The target, a cyclophilin-like domain-containing protein from Actinomycetes: MAPTEHGRTTRIRVRAEGVVLLGRLDDNPAARALVEQLPVTLTFRHFNAAELISPLHRPLPMAGMPAGADPSPQDIGYYAPSRDLVFYYGDVGFWNGIAILGSFESDLAALAHHDGDVTATVELMQ

The starting binder, a nanobody: DVQLQESGGGLVQAGGSLRLSCAASGSVSSFQAMGWWRQAPGKEREFVARIIKNGATDLADSVKGRFTISIDSAENTLALQMNRLKPEDTAVYYCFANGSGIYWGQGTQVTVSS

Predicted structure:
Amino acid sequence: MAPTEHGRTTRIRVRAEGVVLLGRLDDNPAARALVEQLPVTLTFRHFNAAELISPLHRPLPMAGMPAGADPSPQDIGYYAPSRDLVFYYGDVGFWNGIAILGSFESDLAALAHHDGDVTATVELMQ
Amino acid sequence: DVQLQESGGGLVQAGGSLRLSCAASGSVSSFQAMGWWRQAPGKEREFVARIIKNGATDLADSVKGRFTISIDSAENTLALQMNRLKPEDTAVYYCFANGSGIYWGQGTQVTVSS
């Protein structure tokens, strides 16, 4: 029986507003570049009742990534035109410029239901 | 292939106003998103404002309360109303559209003098 999917994943923790969420990053060029910036503390704003977004200090490379993606709720993404790290809690459809970096294992609703901006630290789990 | 053409840039005193427009070769209402980015000399391009097809808008913190983004359906243009301009707003402003692909305009210079 051959594996249908291979890849090394990186475990992360997001700490915000008294909440700790666990997630994982996929093994792709954009996600690996994000790891190089961690830990990072960012202030996320809500957008379109579906996204928590915050610009990264340094852009992620899109070489080796698809031109776009259709993210699912719980996905961790990157929107290259605005250089935003994105936590998706709603459906947004397909967009050119989205890279999927990974997903939350914890329910993102705990953070998504917070009113106003959210200051969060994203860090590796050892 | 989508063509975007900015207009309305220029020189203005601090505290003044400018209105930028962006004309598109297709209907502005057909894009998933349109917006404005800017680039100051020696700096990376930065997000200013965007509007998506359902009407939702987003503005960078540095311009909230001073800039307004809108679609003018009658003129088929994207607009950026810039009020209470500061020297820090000096940059080339680029129109952006996301639809069948990602498209950028050529840019229009905004210069805010003290």

The site on the target combines strand residues R45, F47, I53, Y79, R83 and D84, helical P81 and S82, and loop residues N48 and F94 to G97. Both chains are numbered sequentially, without an antibody scheme. Every swap is in the binder, and each mutant is compared with the template, the best design so far. All structures and changes in binding are computed, not measured.

What does N98->E + I102->W do to the strength of the complex?

Result: It is predicted to weaken it. In CDR3, glutamate keeps asparagine's hydrogen bond to the backbone of target N96 but loses the one to Y79. Tryptophan reaches beyond target N96 to P81 and G97, yet the pair falls short.

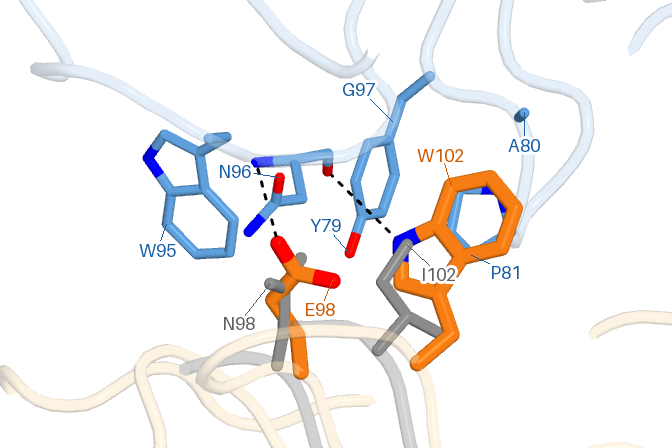
N98->E + I102->W near target Y79, P81 and N96, with old side chains gray, new ones orange and target residues blue. Only one of the repeated predictions is pictured each time, with dashes for its possible hydrogen bonds; the text follows the consensus of the predictions, so the two can differ.

How does N54->G + I102->F alter the interaction?

Result: The predicted interaction is enhanced, and this mutant becomes the template. Glycine gives up CDR2's hydrogen bond to target N48. Phenylalanine covers target P81, N96 and G97, where isoleucine met only N96, so its broad ring plausibly outweighs that loss.

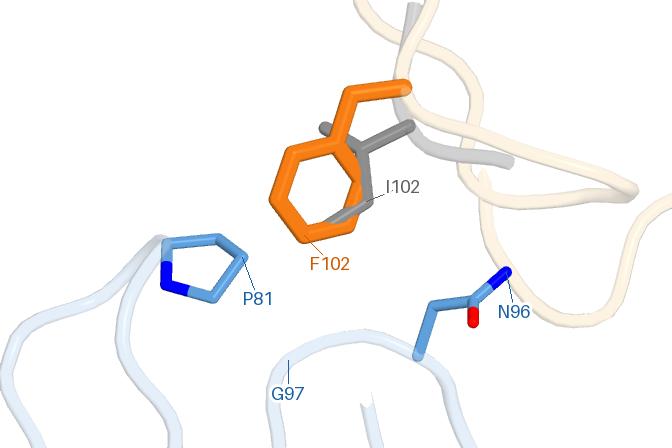
I102->F beside target P81, N96 and G97.

Tighter or looser binding after A56->N + F96->Y?

Result: Much looser, by prediction, with no reliable pose. A56 in CDR2 lay against target F47 and N48, and F96 in CDR3 against P81. Both replacements add polar bulk, which may not fit.

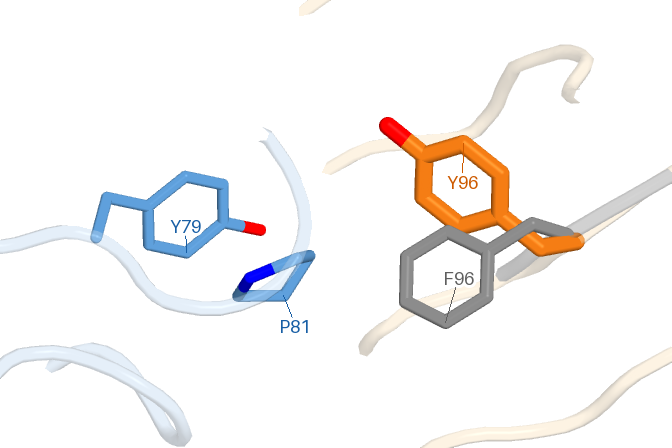
F96->Y, laid onto the template's pose, by target Y79 and P81.

True or false: with F96->L + S100->Q, the binder no longer binds as well as the template?

Result: True, it is predicted to bind far less well. Leucine only grazes target P81, suggesting that the lost ring-against-proline packing matters. Position 100 gains a backbone hydrogen bond to target N96, which does not rescue the pair.

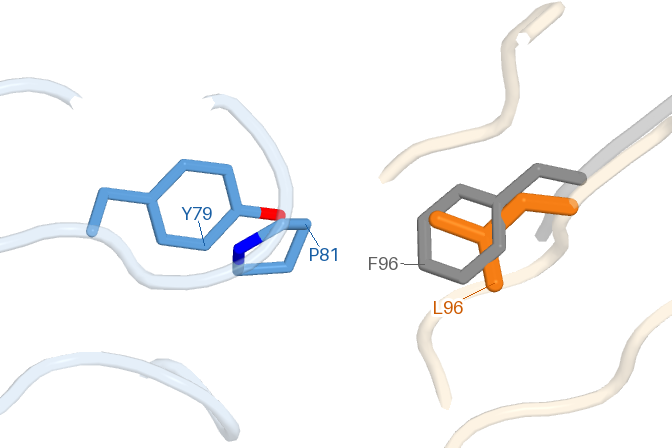
F96->L near target Y79 and P81.

Would A33->M + G54->N be a gain or a loss for binding?

Result: A predicted gain, and both swaps are kept. In CDR1, methionine's flexible, nonpolar chain reaches target Y79 as well as W95, which alanine already touched. N54 restores its hydrogen bond to target N48, while binder R50 trades aromatic packing for a hydrogen bond to target S82. Either swap may contribute.

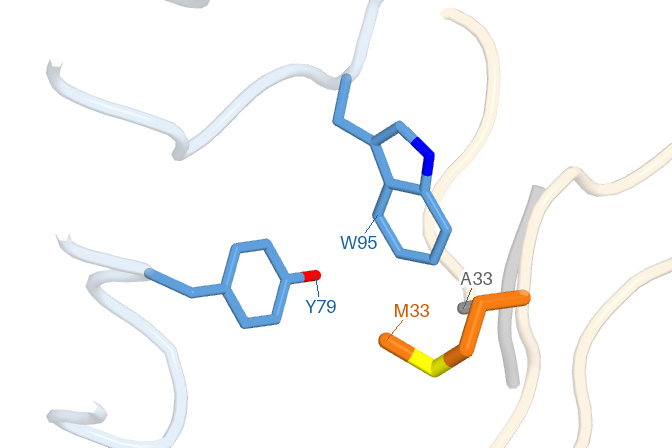
A33->M against target Y79 and W95.

Does N98->Y + F102->W affect binding?

Result: It seems to: predicted binding weakens sharply, and no dependable pose emerges. Two larger rings may crowd the area around target N96, where N98 made hydrogen bonds and F102 packed.

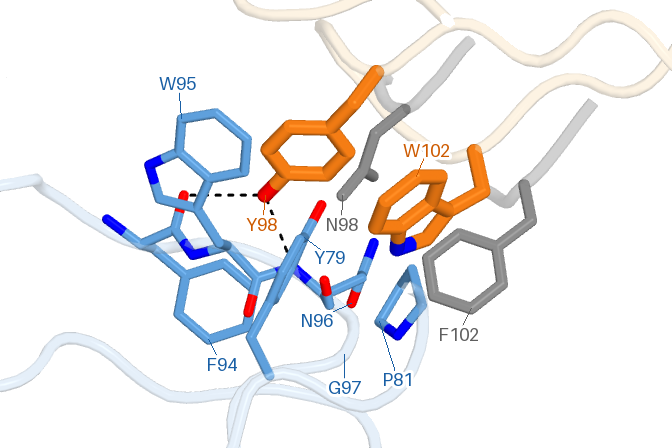
N98->Y + F102->W among target Y79, P81, W95 and N96.

What does R50->G + F96->V do to the complex?

Result: It greatly weakens the modelled complex, leaving its arrangement uncertain. Glycine cannot make CDR2 arginine's salt bridge to target D84 or its hydrogen bond to S82, and valine offers P81 no ring.

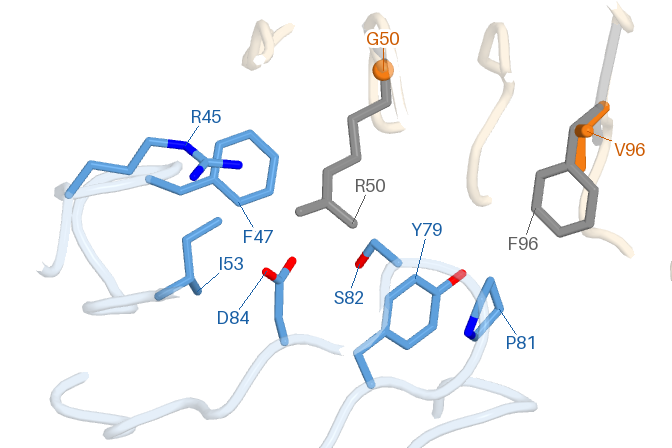
R50->G + F96->V, laid onto the template's pose, near target P81, S82 and D84.

How does Q32->F + R50->E alter the interaction?

Result: The predicted interaction is greatly diminished, without a trustworthy pose. Q32 in CDR1 hydrogen-bonded to the backbone of target F94, which phenylalanine's side chain cannot do. Glutamate would likely repel target D84.

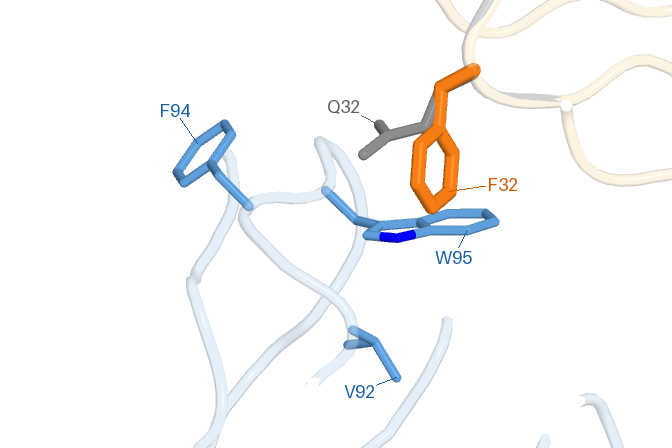
Q32->F, laid onto the template's pose, by target F94 and W95.

Tighter or looser after F31->L + G101->A?

Result: Tighter, as computed, so both swaps join the template. The contacts don't explain why: position 31 in CDR1 has no stable partner either way, and position 101 in CDR3 still just brushes target N96.

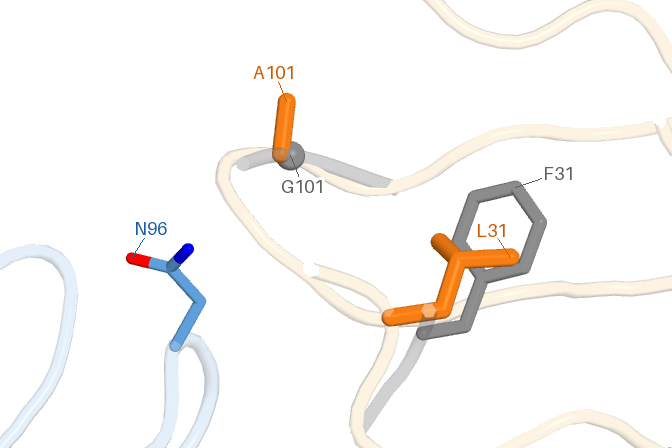
F31->L + G101->A, shown with target N96.

True or false: I52->G + F102->H binds less well than the template?

Result: True, far less well by prediction, and the pose is unresolved. Glycine removes the CDR2 side chain nestled among target F47, N48 and W95. Histidine offers target P81 a smaller, more polar ring.

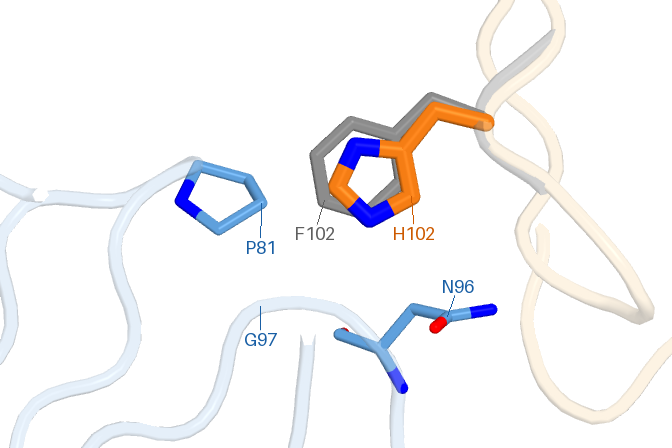
F102->H, laid onto the template's pose, near target P81, N96 and G97.

Would R50->K + N98->H be a gain or a loss?

Result: A predicted loss. Lysine rests on target F47 and misses S82 and D84, so positive charge alone seems not to replace arginine. Histidine keeps both of asparagine's hydrogen bonds, but binder G99 loses its bond to target N96.

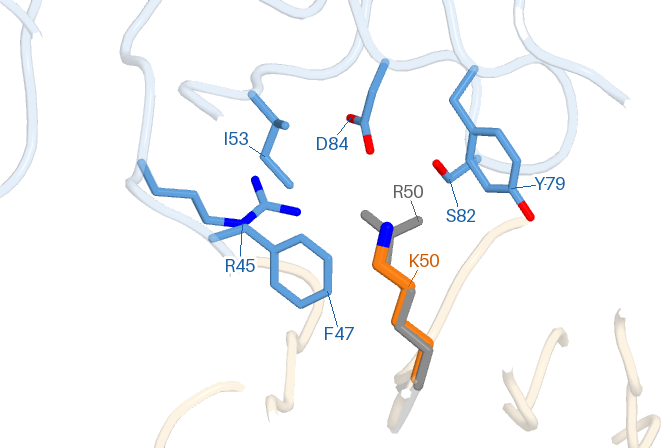
R50->K among target F47, S82 and D84.

Does I52->T + N98->D affect binding?

Result: It doesn't appear to in the prediction, and the template stays. Threonine still meets target F47 and W95, and aspartate still hydrogen-bonds to Y79. These compact replacements seem tolerable, although hydrogen bonds to target N48 and N96 disappear.

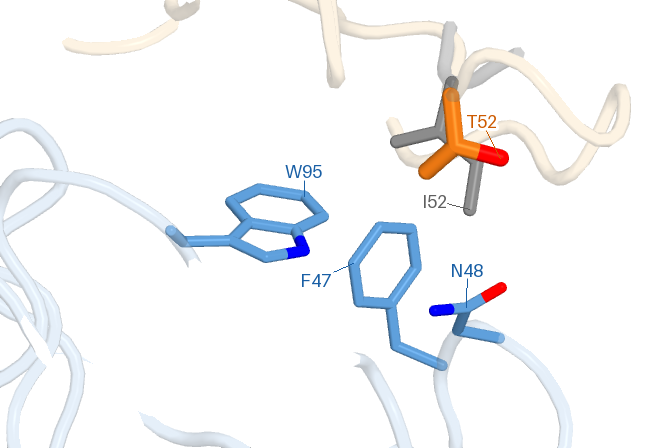
I52->T beside target F47, N48 and W95.

What does Q32->W + D58->M do to the complex?

Result: It is predicted to weaken it greatly. Tryptophan loses the bond to target F94 and hardly meets W95. In CDR2, methionine replaces the salt bridge to target R45 with packing on R45, F47 and I53. Binder D61 picks up a bridge to R45, apparently without compensating.

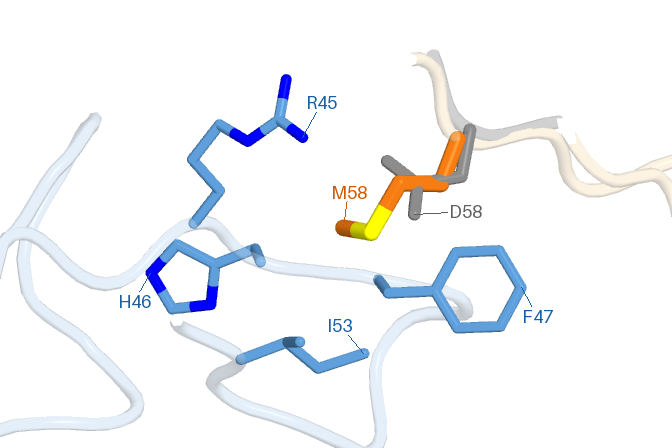
D58->M near target R45, F47 and I53.

How does A56->H + F96->W alter the interaction?

Result: The computed interaction is much diminished. Histidine adds contact with target F47 and a hydrogen bond to N48's backbone, while tryptophan still meets P81. The contacts don't account for the drop, though extra bulk may strain the fit.

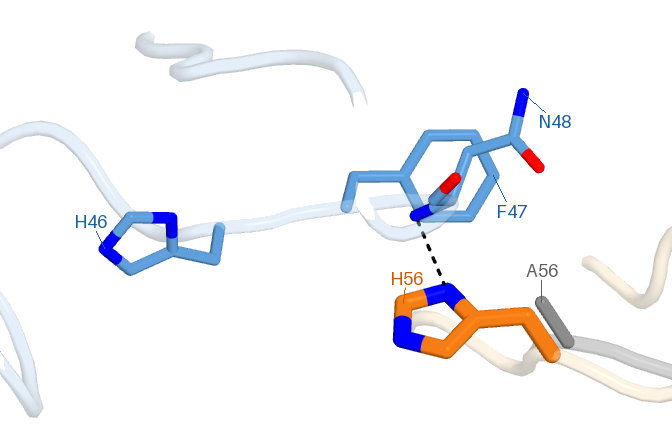
A56->H by target F47 and N48.

Tighter or looser after R50->Y + L59->I?

Result: Looser, by prediction. Tyrosine lies against target F47 and Y79 but forfeits arginine's links to S82 and D84, the likelier cause. Position 59 in CDR2 only skims target R45 before and after.

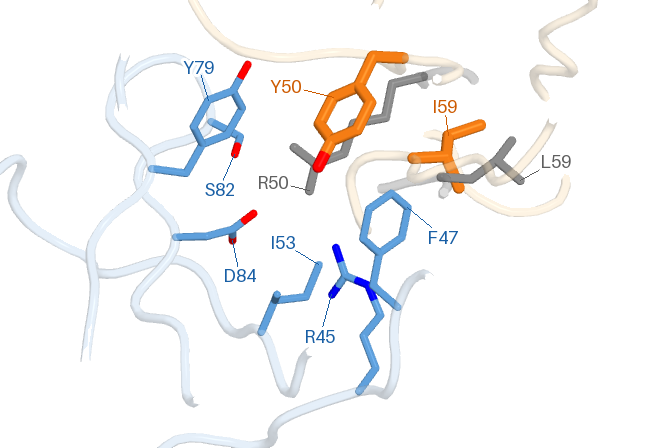
R50->Y + L59->I near target R45, F47, Y79 and D84.

True or false: N54->D + T57->A binds less well than the template?

Result: True, predicted binding is weaker. Aspartate lacks asparagine's donor group and loses the hydrogen bond to target N48, a possible cause. Position 57 in CDR2 remains marginal beside target F47.

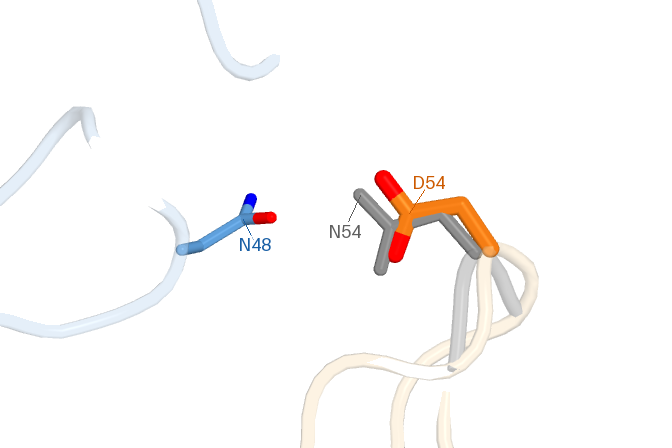
N54->D next to target N48.

Would D58->L + N98->L be a gain or a loss?

Result: A large predicted loss, with no convincing pose. Leucine's side chain can supply neither the salt bridge to target R45 nor the hydrogen bonds to Y79 and N96.

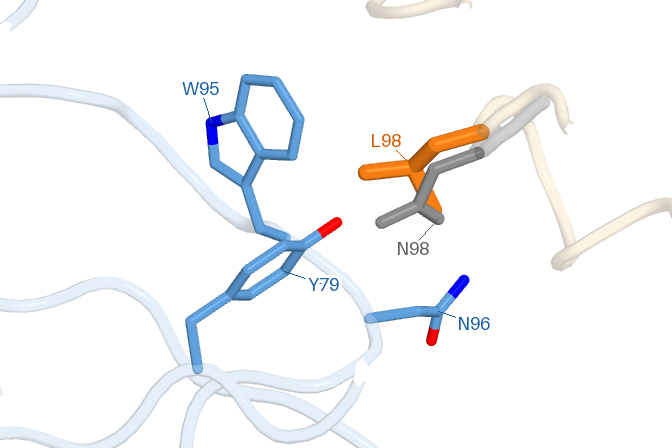
N98->L, laid onto the template's pose, near target Y79, W95 and N96.

Does L59->I + N98->S affect binding?

Result: Not appreciably in the prediction, so the template stands. Isoleucine again skims target R45. Serine makes little contact with target Y79 or N96, suggesting that small size matters more at 98 than those hydrogen bonds.

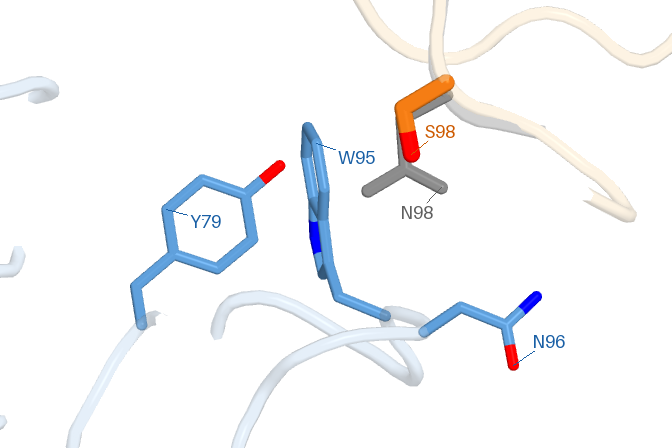
N98->S near target Y79, W95 and N96.

The best design carries F31->L + A33->M + G101->A + I102->F. It has a confidently modelled interface and is predicted to bind far better than the start.

Its sequence: DVQLQESGGGLVQAGGSLRLSCAASGSVSSLQMMGWWRQAPGKEREFVARIIKNGATDLADSVKGRFTISIDSAENTLALQMNRLKPEDTAVYYCFANGSAFYWGQGTQVTVSS

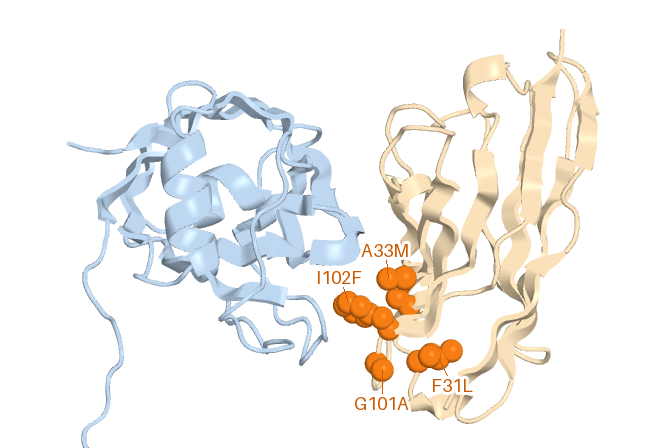
The final complex, target pale blue and binder pale orange, with side chains that differ from the start as orange spheres.

Because swaps came in pairs, preferences at single positions are inferences. The predictions favor nonpolar packing on the target's proline and aromatic rings: binder F96 and F102 on P81, M33 on Y79 and W95, and isoleucine, or perhaps threonine, at 52 on F47 and W95. They also favor L31 together with A101, for reasons the contacts leave open.

Around that packing, they favor matched polar partners: binder R50 for target D84 and S82, D58 for R45, Q32 for the backbone of F94, N54 for N48, and a small polar residue at 98 near Y79 and N96. In the untested framework, binder W37 and F47 meet target S82, W37 also holds P81, and E44 pairs with R83.

The predictions argue against replacing binder F96 or R50, enlarging 56, 98 or F102, and trading Q32 or D58 for hydrophobic side chains, even when new contacts appear.